Substitutions in a minibinder designed against the phosphocarrier protein HPr

The target is the phosphocarrier protein HPr. Its site is a largely helical surface, with alanines and basic residues on one stretch and an isoleucine and several methionines on another. All structures and binding outcomes here are computed, not measured in the laboratory.

Target sequence: MIRRPITIINKLGLHARAAAKLVGKASEFDSSIQISRKGRQVDAKSIMPVMMLAASQGSEVELIVDGPDESEAVDALVTLINDYFGEGE

Starting binder, 79 residues: SPAEDDEAELAKIEKSLDKLAKLIDKAAKKSGKKDEKLAKKIQKIADKIAAKAVDMPEQFERFEKLLAKAIAVLKAHLQ

This is the structural model for those sequences.
Amino acid sequence: MIRRPITIINKLGLHARAAAKLVGKASEFDSSIQISRKGRQVDAKSIMPVMMLAASQGSEVELIVDGPDESEAVDALVTLINDYFGEGE
Amino acid sequence: SPAEDDEAELAKIEKSLDKLAKLIDKAAKKSGKKDEKLAKKIQKIADKIAAKAVDMPEQFERFEKLLAKAIAVLKAHLQ
């Protein structure tokens, strides 16, 4: 199990398109993947709960990843987030 | 052909969007009734569309509108 704190840095935060990219990337892995904000923990493979986190730019979240491919999953999700979900900002 | 494969994939996404719209409308009409099977079905279809439609601008714009409606409808059932 890996717990990875990370900051949402893209301008629009976890809006619909960013959330869809997060969910799509998370769904590529067998590991359980949860994302937590302000004590609310949700399944990162489900778009409606992810959007309901309301993580705007600057929000601190925690990735909670547990399974056979957990290291690869964390690396992929951190890369996606730090690449601004491919939004350029 | 590659162009026909792309068109078939778009048709599958459009069919999923149509099904999502119908299920959301059904959930909105269930005033005073909690239907967890229907709510799970809506979430499952939304998850499928999200992963496949994110790079399809017109389909994703439609999905965004449906997703906002789905969230509003399901929040009302929980509150």

The binder faces the site with its second and third helices. Binder Ala50, Val54, Phe60 and Glu64 cover the patch formed by target Ala16, Arg17, Ala20 and Lys21. Binder Gln43, Phe63, Leu67, Ala70, Ile71 and Leu74 meet the patch of target Ile47, Met48, Met51 and Met52, while binder Asp47 hydrogen-bonds to target Ser46 and the backbone of target Ile47. The starting design serves as the running best until a variant improves on it.

In round 1, L67F appears in the model to leave the binder far worse at binding the target. Binder Leu67, on helix 3, sits against target Ile47, Met48 and Met51, and the phenylalanine variant cannot be placed reliably. Both side chains are hydrophobic, so the likely problem is the size and rigidity of the ring.

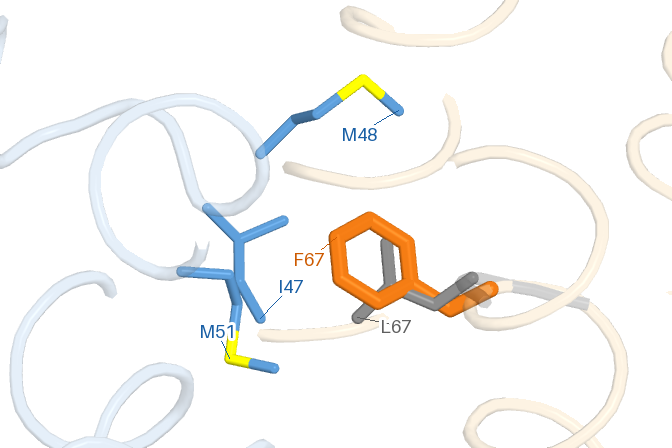
Close-up of L67F, with the old side chain in gray, the new one in orange, and target Ile47, Met48 and Met51 in blue. Each close-up shows one of several predicted models, with close polar atoms joined by dashes; a bond that most other predictions lack is treated as absent in the text.

Computationally, the binder carrying A50W in round 2 binds very unfavorably compared with the running best. Binder Ala50, on helix 2, touches target Ala20 and Ile47. Tryptophan keeps these contacts and reaches target Val23 and Gly24, but binder Val54 loses its packing against target Ala20 and Lys21. The bulky indole may hold the neighboring helical turn away from the surface.

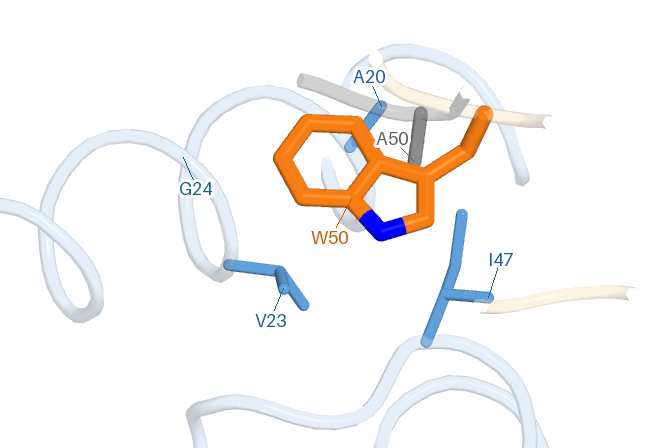
A50W beside target Ala20, Val23, Gly24 and Ile47.

Round 3 evaluates V54E+F60Y, which greatly hurts predicted binding. Binder Val54 rests on target Ala20 and Lys21 and hydrogen-bonds through its backbone to Arg17, while binder Phe60 covers target Ala16, Arg17 and Ala20. The variant has no dependable bound arrangement. Both substitutions put polar groups into nonpolar packing, a plausible cost despite the nearby positive charges, but their effects cannot be separated.

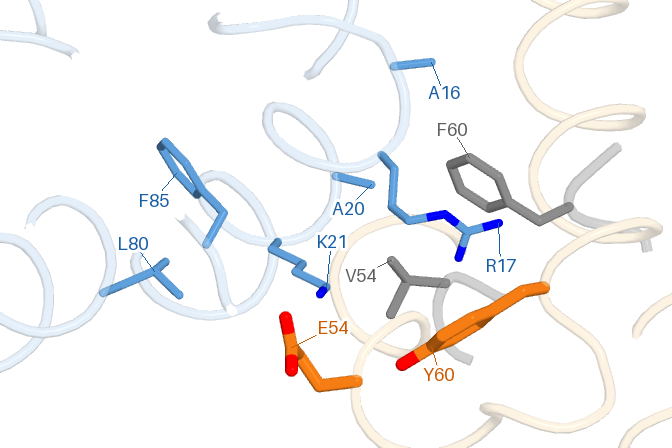
V54E+F60Y laid onto the earlier design's pose, with target residues including Ala16, Arg17, Ala20 and Lys21.

In round 4, A39L is predicted to make the binder bind the target better. Neither alanine nor leucine at this helix 2 position keeps steady contact with the target, so the contacts do not explain the gain. A39L is carried forward.

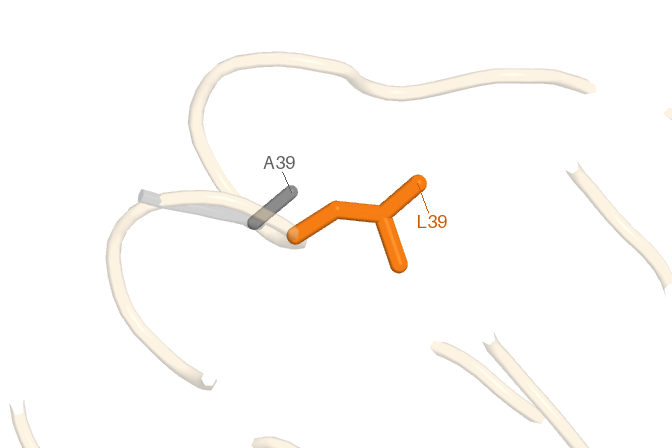
A39L, with no target residue close enough to be drawn.

After E7P+A51I in round 5, the binder is expected to gain affinity over the running best. Binder position 7, on helix 1, has no steady target contact before or after. On helix 2, Ala51 only grazes target Gly24, whereas isoleucine brushes Val23, Gly24 and Ser27. The larger side chain may extend coverage at the edge of the site, although neither substitution is tested alone. Both join A39L in the running best.

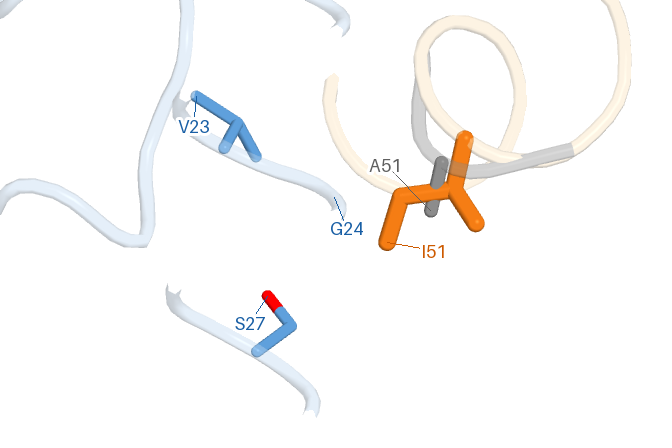
A51I beside target Val23, Gly24 and Ser27.

Bearing Q43G+I49L in round 6, the binder binds with about the same modelled strength. Binder Gln43 lies against target Met48, which glycine scarcely reaches, and position 49, also on helix 2, makes no lasting contact with either side chain. The running best's contact between binder Ile42 and target Met48 disappears, as does the hydrogen bond from binder Asp47 to target Ser46. These losses seem tolerable, but the pair is not kept.

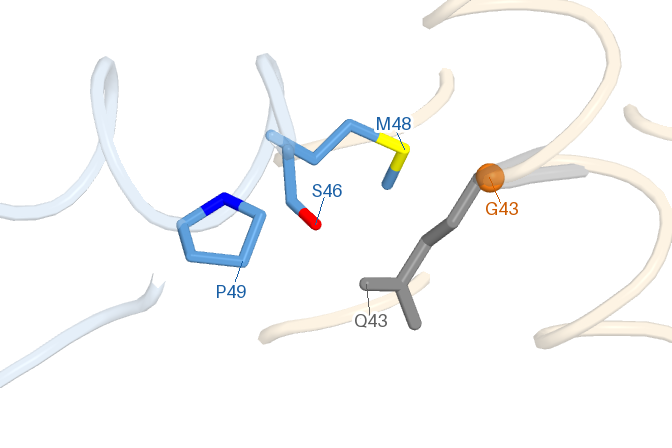
Q43G beside target Ser46, Met48 and Pro49.

In round 7, A50F+V54E appears to leave the modelled binder much worse at binding. Binder Ala50 and Val54 share target Ala20 as a packing partner, and replacing both leaves the binding mode uncertain. Crowding at position 50 would agree with round 2, and a poorly accommodated charge at position 54 with round 3.

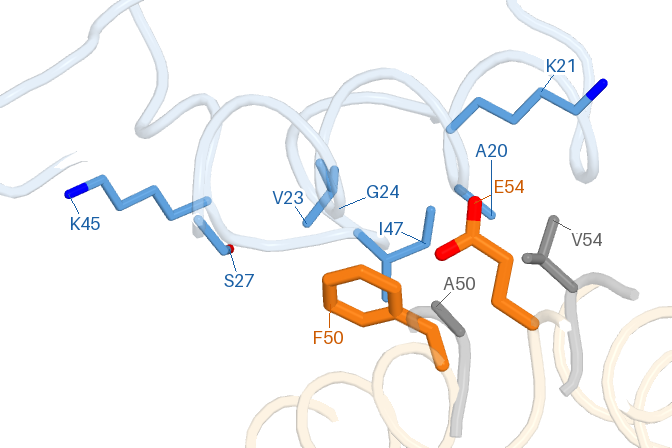
A50F+V54E with target residues including Ala20, Lys21, Val23, Gly24 and Ile47.

The binder carrying A50F+A70I in round 8 is computed to bind far less favorably than the running best. Binder Ala50 fits against target Ala20 and Ile47, and binder Ala70, on helix 3, against target Met48. No reliable complex emerges with both enlarged, suggesting that at least one of these alanines has little room around it.

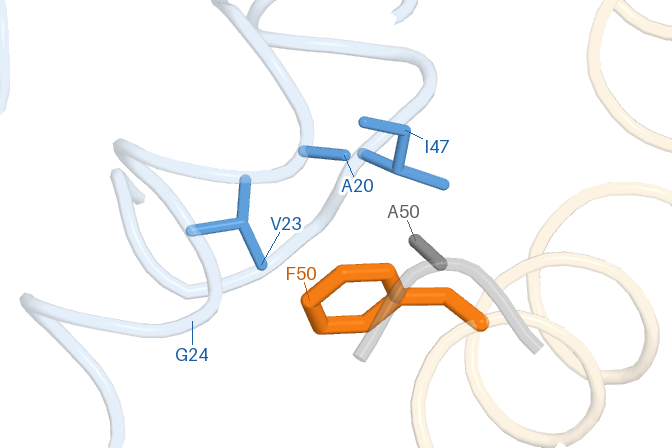
A50F beside target Ala20, Val23, Gly24 and Ile47.

Round 9 evaluates Q43G+E58K, which neither helps nor hurts predicted binding appreciably. Glycine again gives up most of the contact with target Met48, binder Ile42 also leaves that methionine, and binder Asp47 loses its bond to target Ser46. The charge reversal at binder position 58, on helix 3, creates no steady target contact. The running best is unchanged.

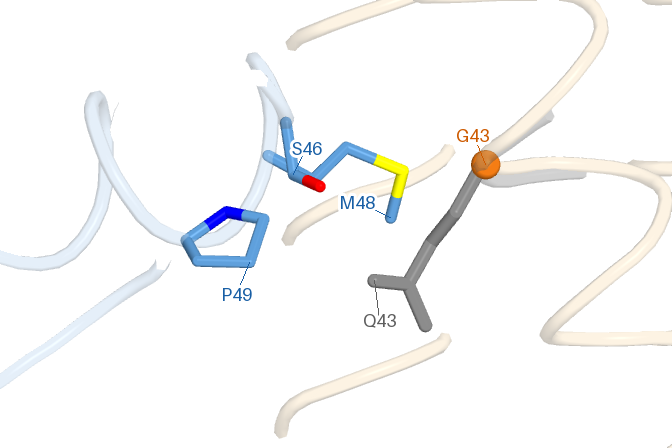
Q43G near target Ser46, Met48 and Pro49.

In round 10, A46M+F60Y is predicted to make the binder bind far worse. Binder position 46, on helix 2, contacts target Met48 as either alanine or methionine. Binder Tyr60 retains the phenylalanine's contacts with target Ala16, Arg17 and Ala20 and adds a hydrogen bond to the Ala16 backbone. However, binder Ile42 and Ala70 both lose target Met48, and binder Val54 shifts its packing from target Ala20 to Arg17. The added bulk may displace these neighbors at a cost that the hydrogen bond cannot repay, though either substitution could be responsible.

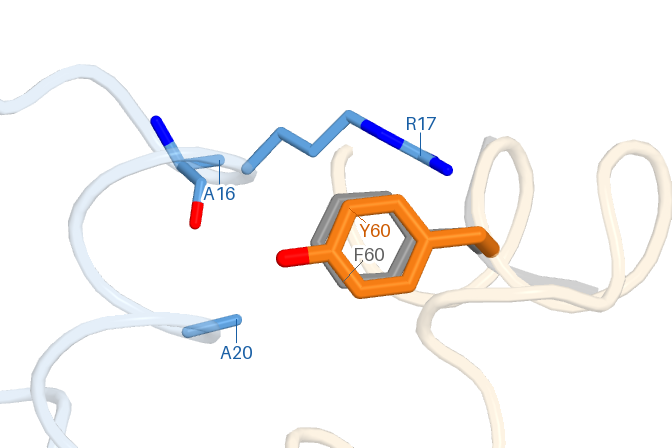
F60Y beside target Ala16, Arg17 and Ala20.

After F60I in round 11, the binder is expected to lose affinity relative to the running best. Isoleucine keeps contact with target Arg17 but no longer reaches Ala16 or Ala20. This single substitution suggests that hydrophobicity is not enough at binder position 60, where the flat phenyl ring spans a surface that a shorter, branched chain cannot.

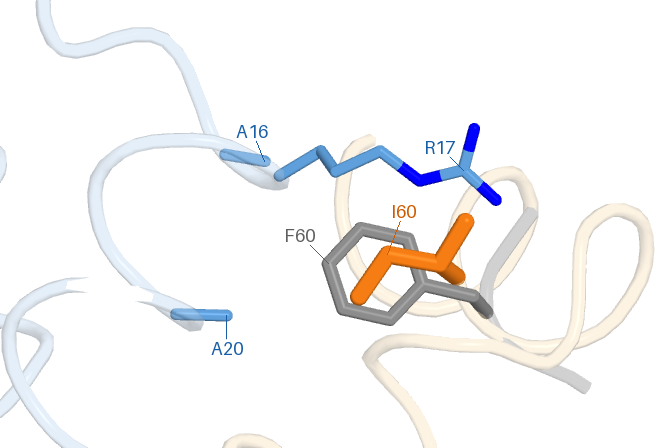
F60I beside target Ala16, Arg17 and Ala20.

Bearing F60Y+E64M in round 12, the binder binds much less strongly in the model. Binder Phe60 and Glu64, a turn apart on helix 3, both touch target Ala16, and the variant's placement is too uncertain to assign new contacts. Every variant with Tyr60 has fared badly, perhaps because its hydroxyl is hard to accommodate, but each also carries a second substitution.

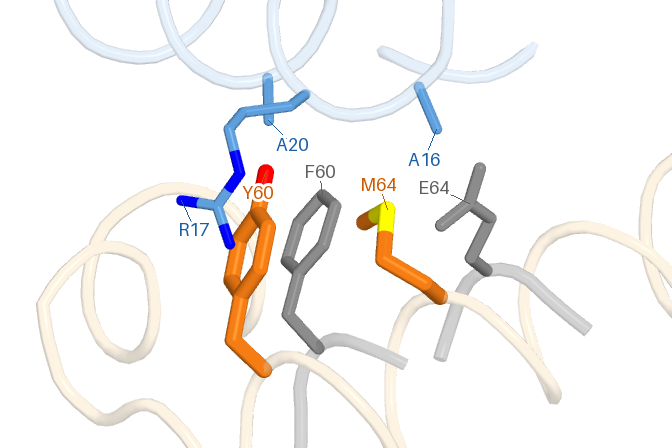
F60Y+E64M beside target Ala16, Arg17 and Ala20.

In round 13, F60S+A70V appears to leave the binder far worse at binding in the model, with no well-defined complex. Serine removes the ring that covers target Ala16, Arg17 and Ala20, while valine adds branching where binder Ala70 meets target Met48. Lost packing would fit round 11 and crowding would fit round 8, and both may contribute.

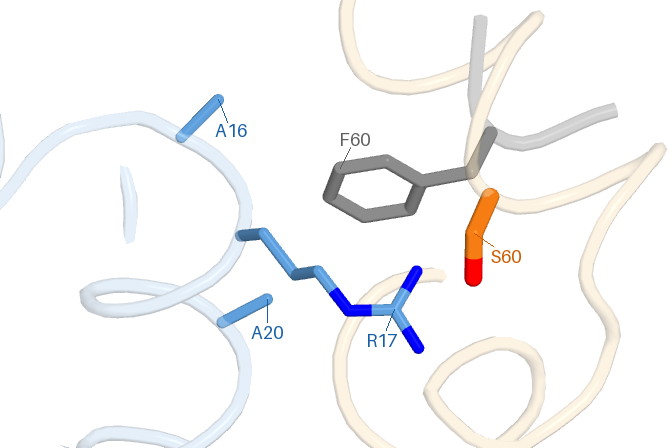
F60S beside target Ala16, Arg17 and Ala20.

Computationally, the binder carrying Q43G alone in round 14 binds comparably to the running best. Contact between position 43 and target Met48 becomes marginal, and binder Asp47 again loses its hydrogen bond to target Ser46. The glutamine side chain therefore seems to offer little net benefit. The substitution is not retained in this round.

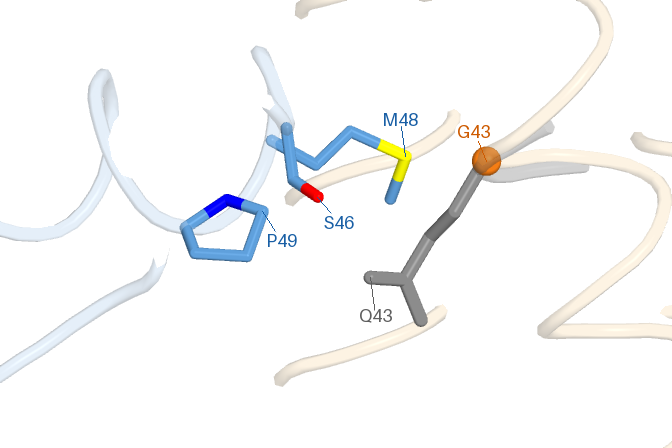
Q43G with target Ser46, Met48 and Pro49.

Round 15 evaluates I49L alone, which leaves predicted binding essentially level. Neither isomer engages the target steadily, and although binder Ile42 loses contact with target Met48, the conservative exchange seems to be tolerated, as in round 6. The running best stays as it is.

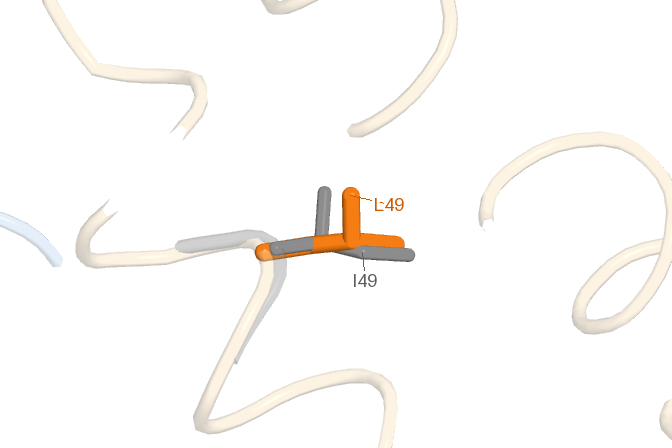
I49L, with no target residue near enough to be drawn.

In round 16, D35R+Q43G is predicted to make the binder bind better. Binder position 35, on helix 2, has no steady target contact as aspartate or arginine, and Gly43 only skims target Met48. Binder Asp47 loses its bond to target Ser46, and binder Ala50 loses contact with target Ile47. Because Q43G alone is about neutral on the same background, the gain points to D35R, by itself or together with the glycine, though the contacts do not explain it. Both are carried forward.

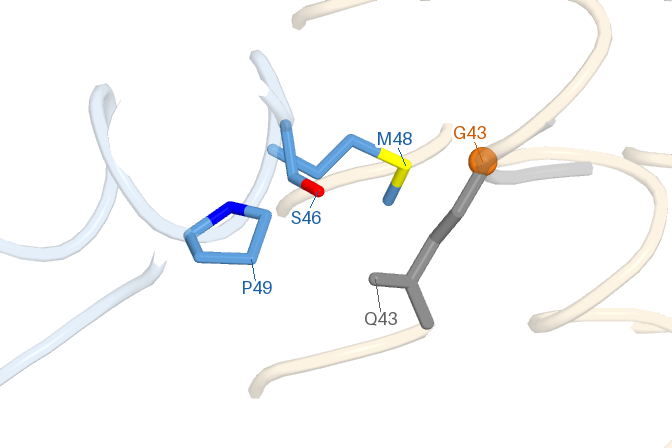
Q43G next to target Ser46, Met48 and Pro49.

The best design overall carries E7P+D35R+A39L+Q43G+A51I. It is predicted to bind far better than the starting design, and its interface is modelled with confidence. In this complex, binder Ile51 rests on target Gly24, and binder Leu74 and Lys75 reach target Met52.

Final binder: SPAEDDPAELAKIEKSLDKLAKLIDKAAKKSGKKREKLLKKIGKIADKIAIKAVDMPEQFERFEKLLAKAIAVLKAHLQ

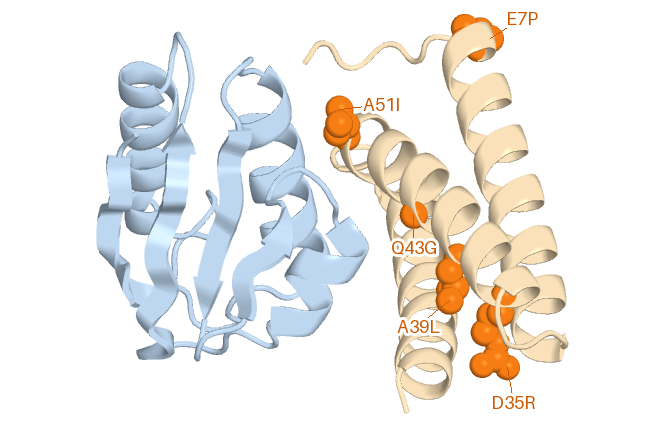
The whole final complex, with the target in pale blue, the binder in pale orange, and side chains that differ from the start as orange spheres.

Against HPr, the predictions favor a closely fitted, mostly nonpolar face on two helices. They prefer phenylalanine at binder position 60, across target Ala16, Arg17 and Ala20; leucine at 67, against target Ile47 and Met51; and a small alanine at 50, opposite target Ala20. Single substitutions support each of these choices. Paired substitutions give weaker support for keeping binder Val54, Ala46, Glu64 and Ala70 and for placing isoleucine at 51. Binder Ile42, Phe63, Ile71 and Leu74 complete the packing on the target's isoleucine and methionines, and binder Asp47 bonds to the backbone of target Ile47, although none of these is varied.

Binder positions 43 and 49 tolerate the substitutions tried, and Leu39 and Arg35 are favored without steady target contact. The predictions argue against aromatic bulk at binder positions 50 and 67 and against a smaller side chain at 60, and less certainly against tyrosine at 60, glutamate at 54 and larger residues at 46 and 70. Extra contacts or a new hydrogen bond do not ensure better predicted binding when the neighboring packing is disturbed.